How does a small protein get a grip on a surface made largely of loops? The target, a DUF2769 domain-containing protein from Methanobacteriaceae, presents a site where prolines, cysteines and leucines lie among polar and acidic residues. A binder has to fit this irregular surface and compensate any polar group that it takes away from water.

The target sequence is: MVKFEEIVEKIDRLSGKERAKELEKVAKDCVCPHCPSYNECADKKVEYAFCINGKSESCIDTELGCLCPTCPLAQEYQIGVMYNFYCIRGSEKEQKSDN

The starting design, a 94-residue minibinder, is: GERYKIEVEDKELIERLKKLKESDADSFVIRFPAMKDKHYIEVEGGILTIVIPEEVEKDKDLFNRLKRLAEFIKKQAENSEYLLLVIESLANSQ

Predicted complex (target, then binder):
Amino acid sequence: MVKFEEIVEKIDRLSGKERAKELEKVAKDCVCPHCPSYNECADKKVEYAFCINGKSESCIDTELGCLCPTCPLAQEYQIGVMYNFYCIRGSEKEQKSDN
Amino acid sequence: GERYKIEVEDKELIERLKKLKESDADSFVIRFPAMKDKHYIEVEGGILTIVIPEEVEKDKDLFNRLKRLAEFIKKQAENSEYLLLVIESLANSQ
Repeated sequence: MVKFEEIVEKIDRLSGKERAKELEKVAKDCVCPHCPSYNECADKKVEYAFCINGKSESCIDTELGCLCPTCPLAQEYQIGVMYNFYCIRGSEKEQKSDN
Repeated sequence: GERYKIEVEDKELIERLKKLKESDADSFVIRFPAMKDKHYIEVEGGILTIVIPEEVEKDKDLFNRLKRLAEFIKKQAENSEYLLLVIESLANSQ
């Protein structure tokens, strides 16, 4: 079983299309696009997997509910328990380091 | 507004929803605090009704997002454990 930190490190070493392709593989079951906090701005910019990528750059500003505890990605890597609202508050790594 | 119905045969799911609301009644409402009065679930017997009130239609972006969420919740109807997890996550969101 690959740990979440190892997945993040692998993705962080990639850029451009290679990063997007690897992220798509890892986050194929990401539920962020279904979340009530998610919006059309984020959809057009193809923002998702905020637990890995960190908060939305300019699109998501309102906490209307969070599906991260239910996300299959979060369940697989055992995240989304201590932290949530990654789209507004930052990635799992960022929120972990702030605490 | 919109109303999406889910027929639930799993009696354990209904009992767990009652505990979430702290209700013994066969009819109750589960509110999503972060969305206030704009989105909630009515439970009556074995039927869950996901509600988006008519007044939400004034905000087209929010209305479309809540329809998207309601469809996602309804899609989970065949997996009671996951459906409950989704409902609990939203009910516990601030």

All structures and outcomes here come from a structural model, so they are plausible predictions that no measurement has verified.

At the outset, the binder's third helix lies along the target stretch from Pro33 to Glu40, and its fourth helix along the stretch from Gly65 to Thr70. Binder loops add contacts from positions 34, 35 and 93. Every mutation is made in the best binder so far, called the reference, and is carried forward only if the mutant improves on it.

## Mutant 1

Following Leu69 to Tyr, how does predicted binding compare with the reference?

It is predicted to be far worse. Leu69, in the third helix, rests against target Pro36, whereas the tyrosine mutant has no reliably modelled binding position. A larger ring with a polar tip probably fits poorly in the space that leucine fills.

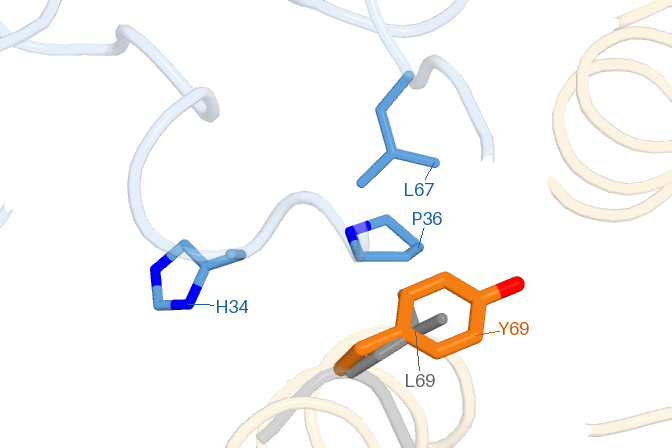
Leu69 to Tyr, with the old side chain in gray, the new one in orange, and target His34, Pro36 and Leu67 in blue. Dashes in these pictures mark polar contacts in a single prediction; some don't hold up in repeat predictions, and the text doesn't count them.

## Mutant 2

If the reference acquires Arg65 to His and Leu90 to Glu, which way is binding expected to move?

Sharply downward, the model predicts. Arg65, in the third helix, hydrogen-bonds to the backbone of target Ser37 and Tyr38. Leu90, in the fourth, lies against target Pro36, Gly65 and Leu67. No convincing complex emerges for the mutant. A charge on that nonpolar patch is plausibly costly, but either mutation could be responsible.

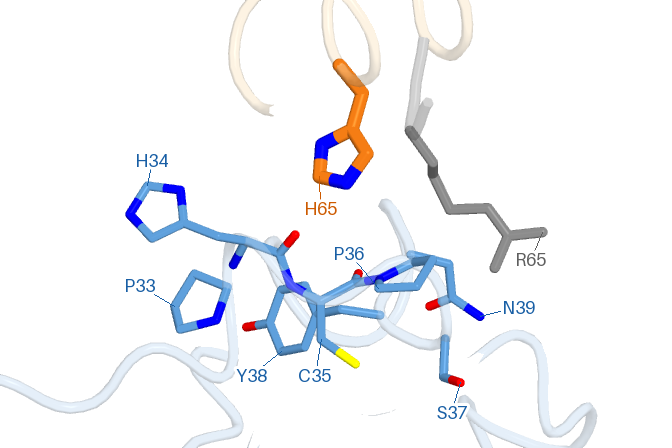
Arg65 to His, overlaid on the reference pose, beside target residues Pro33 through Asn39.

## Mutant 3

Where does Ser93 to Gln belong: predicted stronger binder, weaker binder, or no change?

It is a predicted stronger binder. In the loop after the fourth helix, serine touches target Gly65 and hydrogen-bonds to the backbone of target Cys66. Glutamine keeps that bond and lies against Cys66 itself, perhaps thanks to its longer reach. Binder Leu69 also gains contact with target Leu67, although some interactions lapse, including the bond from binder Ser89 to target Cys66. Gln93 joins the reference.

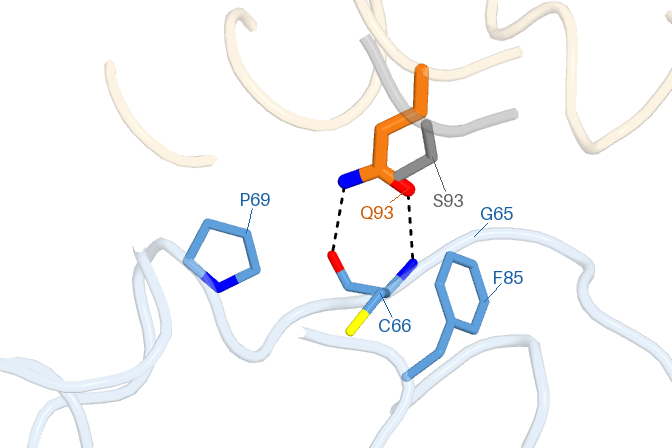
Ser93 to Gln, with target Gly65, Cys66, Pro69 and Phe85.

## Mutant 4

True or false: Met35 to Asp with Leu90 to Gly would boost predicted affinity?

False; computed affinity falls steeply. Met35 touches target Pro36 and Leu90 touches target Leu67, but the mutant cannot be placed with confidence. One hydrophobic side chain becomes charged and the other disappears, and glycine may also loosen the helix. Their shares of the loss are unknown.

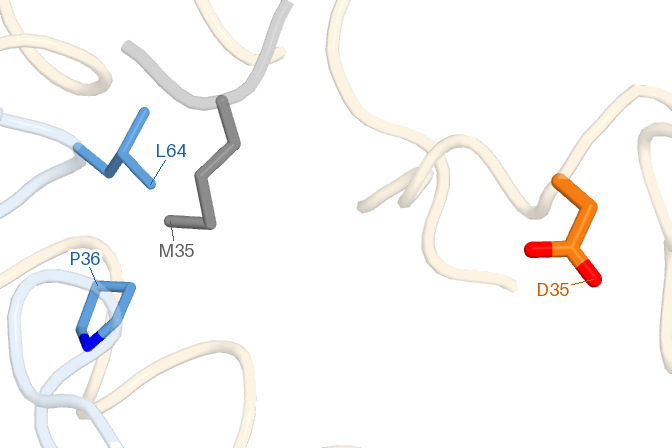
Met35 to Asp, overlaid on the reference pose, with target Pro36 and Leu64.

## Mutant 5

Is modelled complex formation favoured or disfavoured by Ala34 to Leu with Val86 to Ile?

Favoured, in the model. Ala34 only grazes target Glu63, Leu64 and Gly65, while leucine reaches from the same loop to settle against target Leu64 and Phe85. Position 86, in the fourth helix, skims target Leu67 and Thr70 with either residue. The added hydrophobic contact at 34 is the likelier explanation, though it is not tested alone. Both mutations are carried forward.

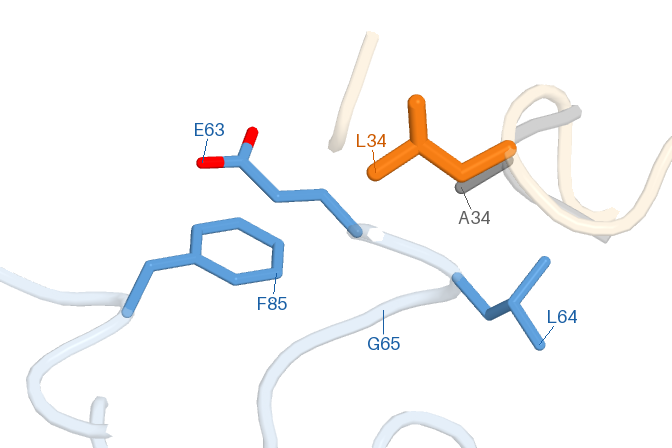
Ala34 to Leu, with target Glu63, Leu64, Gly65 and Phe85.

## Mutant 6

After Phe72 to Gln, how is the mutant expected to bind relative to the reference?

Much worse, by prediction. From the third helix, Phe72 covers target Val31, His34 and Leu67; glutamine merely brushes the last two. A flexible amide seems a poor substitute for a broad nonpolar ring, and new contacts along the binder's fourth helix do not make up the difference.

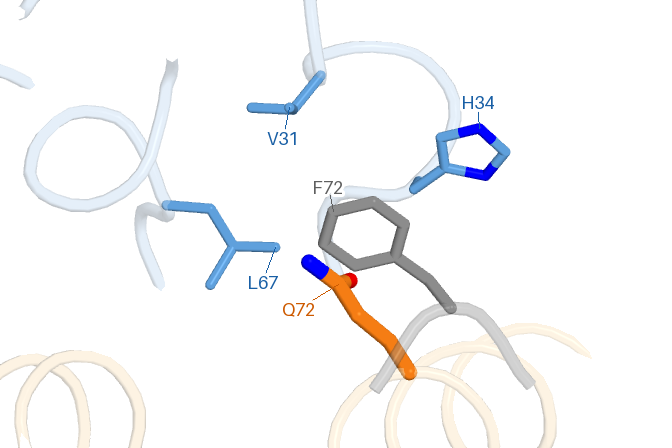
Phe72 to Gln, with target Val31, His34 and Leu67.

## Mutant 7

Suppose the reference takes on Leu69 to Tyr and Gln93 to Tyr: where would predicted binding go?

Far downward, most likely. Leu69 contacts target Pro36 and Leu67, and Gln93 bonds to the backbone of target Cys66. With the tyrosines, the model finds no dependable arrangement. Tyr69 is already damaging alone in mutant 1, so little can be concluded about Tyr93.

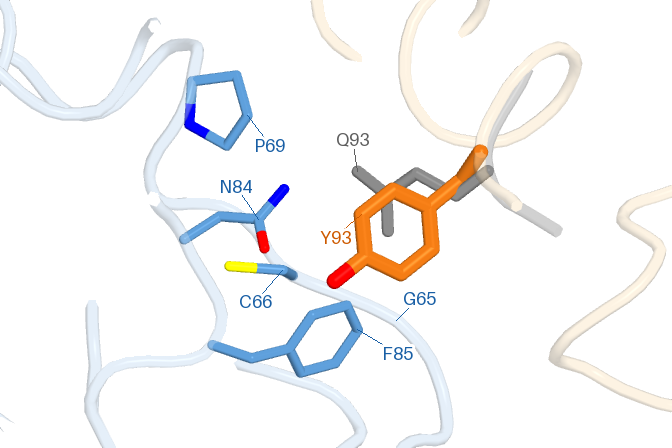
Gln93 to Tyr, overlaid on the reference pose, with target Gly65, Cys66, Pro69, Asn84 and Phe85.

## Mutant 8

Which prediction fits Leu85 to Tyr with Ser89 to Arg: stronger binder, weaker binder, or no change?

A much weaker binder is predicted. Both positions are in the fourth helix, where Leu85 lightly touches target Thr70 and Ser89 skirts target Cys66, Pro69 and Thr70. The mutant's placement is uncertain. Such faint contacts do not explain the loss, although the bulkier replacements might crowd the interface.

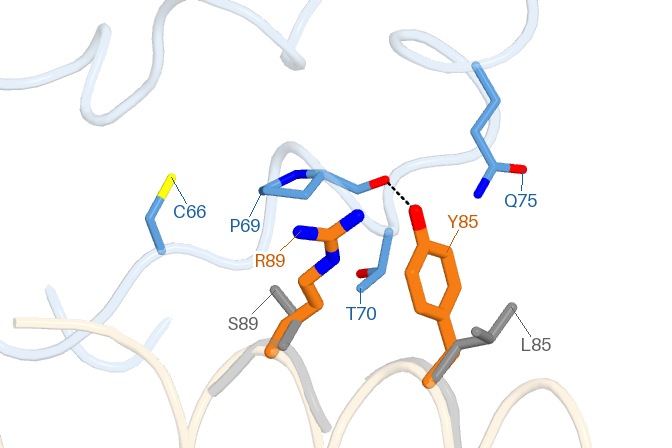
Ser89 to Arg and Leu85 to Tyr, with target Cys66, Pro69, Thr70 and Gln75.

## Mutant 9

True or false: Arg65 to Asn with Leu85 to Asn would raise computed affinity?

True, predicted affinity goes up. In this reference, Arg65 simply leans on target Tyr38 and Asn39. Asparagine stays against Tyr38 and hydrogen-bonds to the target backbone at Cys35, Pro36 and Tyr38. Its short amide, both donor and acceptor, appears well matched to this loop.

Binder Asp61 gains a bond to the backbone of target Glu40, while binder Tyr82 loses its bond to target Thr70. Position 85 still scarcely meets Thr70, which points to Asn65 as the cause without proving it. Both mutations enter the reference.

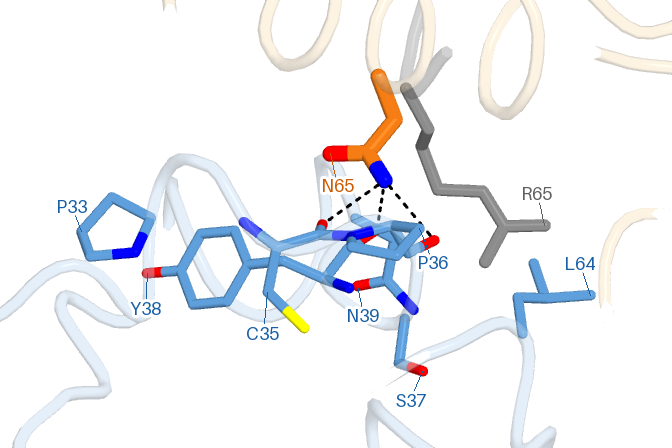
Arg65 to Asn, with target residues including Cys35, Pro36, Tyr38 and Asn39.

## Mutant 10

Do Asn65 to Phe and Asn85 to Tyr together favour or disfavour the modelled complex?

They are predicted to disfavour it strongly. The binder shifts, and neither ring keeps a lasting contact with the target. Gone are the bonds from Asn65 to the target backbone and the light touch of Asn85 on target Thr70. Phenylalanine's side chain cannot make such bonds, though bulk at either position could drive the shift.

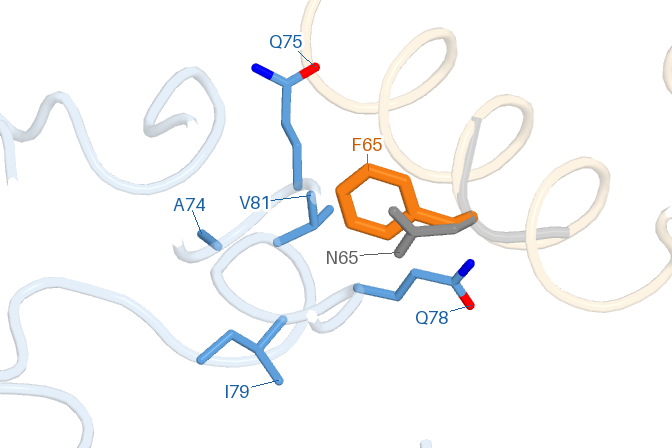
Asn65 to Phe, with the reference binder overlaid on the mutant's pose, near target Ala74, Gln75, Gln78, Ile79 and Val81.

## Mutant 11

Following Gln93 to Ser, how does modelled binding compare with the reference?

It is predicted to be worse. Serine preserves the hydrogen bond to target Cys66 but gives up glutamine's packing there. Binder Leu69 and Phe72 also lose hold of target Leu67, despite gains elsewhere. This reversal agrees with mutant 3 and suggests that glutamine offers more than its hydrogen bond.

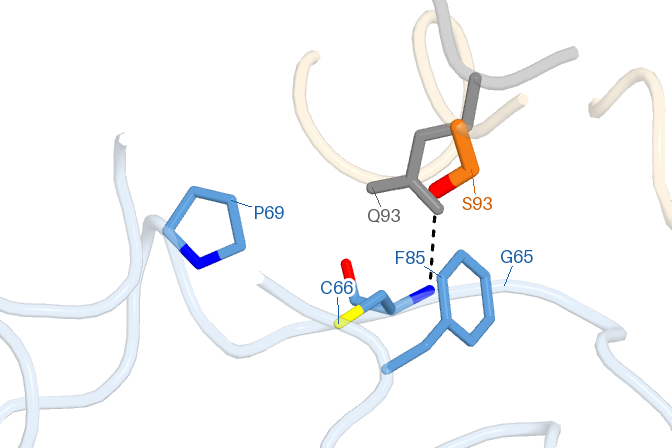
Gln93 to Ser, with target Gly65, Cys66, Pro69 and Phe85.

## Mutant 12

Were the reference to acquire Asp61 to Thr and Phe72 to Leu, which way would computed binding move?

Steeply downward, in all likelihood. Threonine, in the third helix, removes a negative charge near target Glu40, but loses the bond to its backbone and touches target Asn39 instead. Leu72 retains target His34 while letting go of target Val31 and Leu67. The reduced coverage echoes mutant 6, though both mutations may contribute.

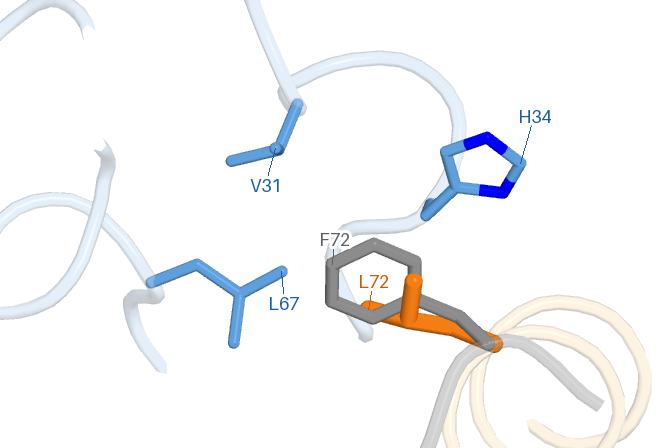
Phe72 to Leu, with target Val31, His34 and Leu67.

## Mutant 13

How does the model sort Leu66 to Ile with Arg68 to Leu: stronger binder, weaker binder, or no change?

As a far weaker binder. These third-helix positions make only glancing contact before and after, 66 with target Pro36 and 68 around target Pro33 and His34, which explains little. The effect may be indirect: binder Met35 parts from target Leu64, and binder Asp61 and Asn65 lose their bonds to target Glu40 and Pro36, respectively.

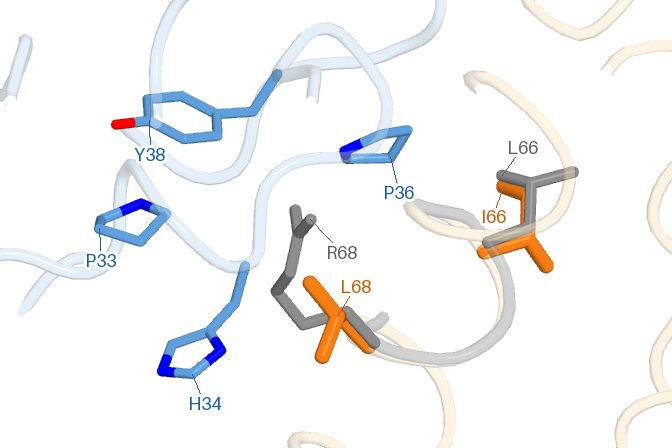
Arg68 to Leu and Leu66 to Ile, with target Pro33, His34, Pro36 and Tyr38.

## Mutant 14

True or false: Leu20 to Glu with Asn65 to Arg would increase predicted affinity?

False; modelled affinity drops a long way. Arginine lies against target Tyr38 and Asn39 without asparagine's backbone bonds, and binder Asp61 loses its bond to target Glu40. Position 20, in the first helix, makes no sustained target contact with either residue, but a charge there might disturb the binder's own fold.

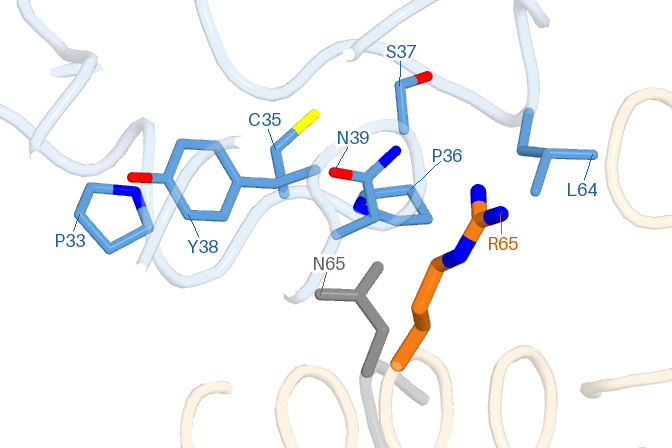
Asn65 to Arg, with target residues including Cys35, Pro36, Tyr38 and Asn39.

## Mutant 15

Is complex formation expected to be favoured or disfavoured by Asn65 to Tyr?

Heavily disfavoured, the model indicates. Tyrosine spreads over target Tyr38, Asn39 and Glu40, yet the bonds to the target backbone at Cys35, Pro36 and Tyr38 vanish, as does the one from binder Asp61 to target Glu40. This mutation isolates position 65 and suggests that extra packing cannot replace well-placed hydrogen bonds here.

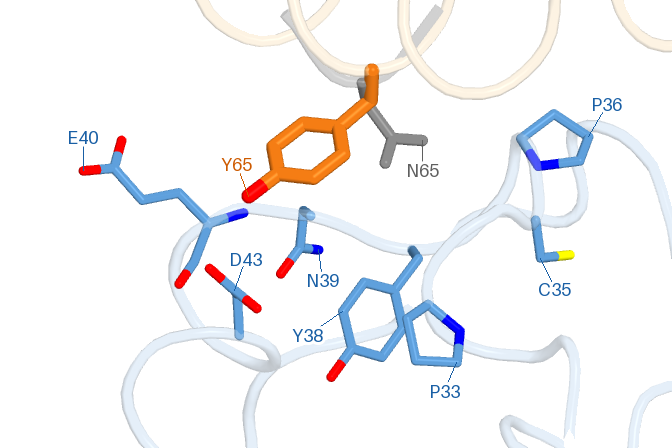
Asn65 to Tyr, with target residues including Cys35, Pro36, Tyr38, Asn39 and Glu40.

## Mutant 16

With Leu34 to Phe, how does predicted binding stand against the reference?

It is computed to be far worse. Leucine sits against target Leu64 and Phe85, whereas the ring leaves Phe85 for target Pro36, Leu64 and Gly65. Binder Met35 loses its own contacts with target Pro36 and Leu64. Phenylalanine apparently displaces its neighbour, so a larger hydrophobic residue need not give a better fit.

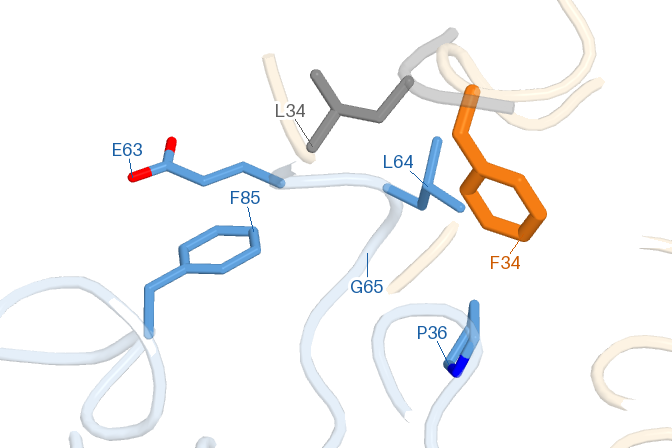
Leu34 to Phe, with target Pro36, Glu63, Leu64, Gly65 and Phe85.

## Mutant 17

If Leu34 to Gly and Asn65 to Arg are introduced, in which direction is binding expected to move?

A large move downward is expected. Glycine has no side chain to lay against target Leu64 and Phe85, and binder Met35 also slips off target Leu64. Arginine this time bonds to the target backbone at Pro36 and Tyr38, but misses Cys35. Lost packing and incomplete hydrogen bonding may both matter.

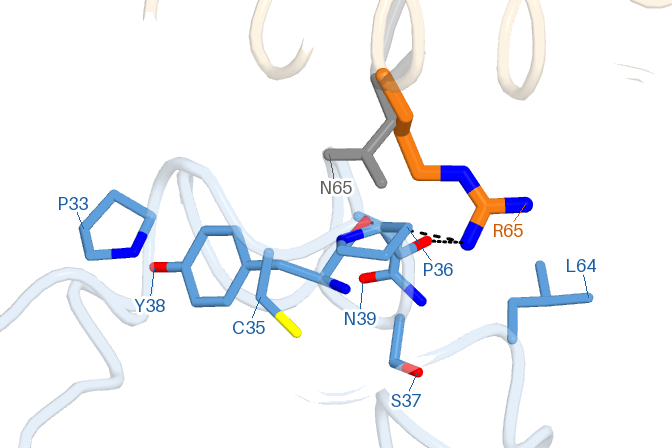
Asn65 to Arg, with target residues including Cys35, Pro36, Tyr38 and Leu64.

## Mutant 18

Into which bin does Asn65 to Met with Gln93 to Ile go: predicted stronger binder, weaker binder, or no change?

It is a much weaker binder by prediction, with no trustworthy model of the complex. Asn65 bonds to the backbone around target Pro36, and Gln93 to that of target Cys66. Neither replacement side chain can donate a hydrogen bond, so the binder probably loses an anchor on each target loop.

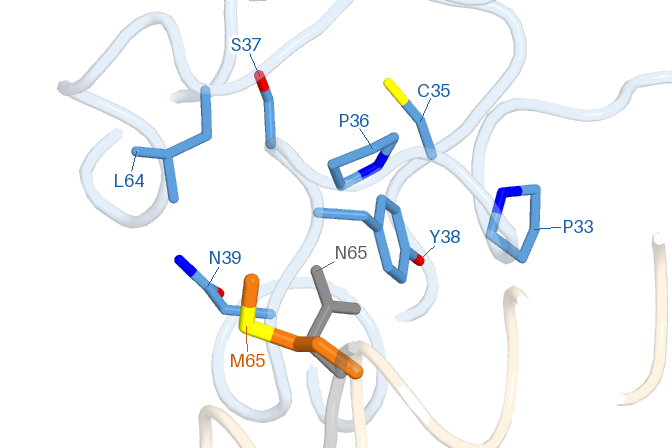
Asn65 to Met, overlaid on the reference pose, with target residues including Cys35, Pro36 and Tyr38.

## Mutant 19

True or false: Asn65 to His with Arg68 to Leu would improve modelled affinity?

False; predicted affinity declines sharply. Histidine touches target Pro36 and Tyr38 and keeps the backbone bond to Tyr38, but not those to target Cys35 and Pro36. Position 68 remains marginal, just reaching target His34. Histidine seems an incomplete stand-in for asparagine, although Leu68, also present in mutant 13, may share the blame.

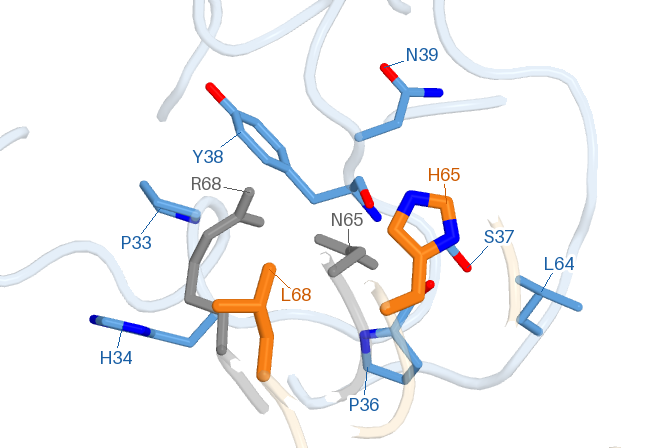
Asn65 to His and Arg68 to Leu, with target residues including His34, Pro36 and Tyr38.

## The resulting design

The best design overall is mutant 9, which carries Ala34 to Leu, Arg65 to Asn, Leu85 to Asn, Val86 to Ile and Ser93 to Gln. It is predicted to bind far better than the starting design, through a confidently modelled interface.

Its sequence is: GERYKIEVEDKELIERLKKLKESDADSFVIRFPLMKDKHYIEVEGGILTIVIPEEVEKDKDLFNNLKRLAEFIKKQAENSEYLLNIIESLANQQ

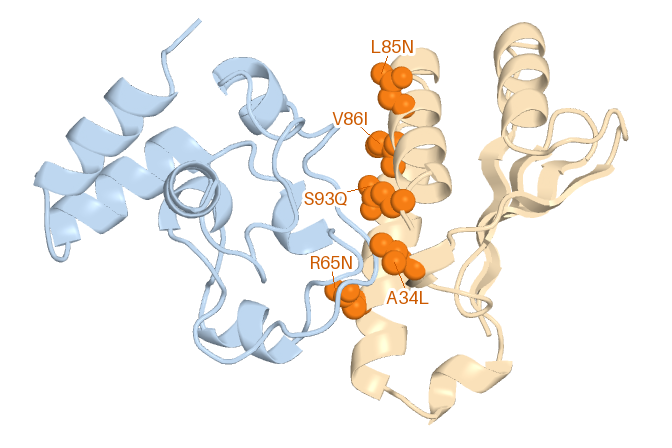
The final complex, with the target in pale blue, the binder in pale orange, and side chains that differ from the start as orange spheres.

## What this target wants

The predictions favour amide side chains that meet the backbone of the target's loops: Asn65 at target Cys35, Pro36 and Tyr38, and Gln93 at target Cys66. Binder Asp61 adds a bond to the backbone of target Glu40 despite their like charges, though its value is not tested alone.

They also favour hydrophobic side chains of well-matched size. Binder Phe72 spans target Val31, His34 and Leu67, with binder Leu69 and Leu90 converging on that same leucine. Binder Leu34 and Met35 cover target Leu64, Phe85 and Pro36, while binder Tyr82 rests on target Thr70 and Pro72.

Single mutations argue against tyrosine at binder positions 65 or 69, phenylalanine at 34, glutamine at 72 and serine at 93. Paired mutations suggest, less certainly, avoiding acidic residues at 35 or 90, glycine at 34 or 90, leucine at 68 or 72, and bulky replacements at 85 and 89.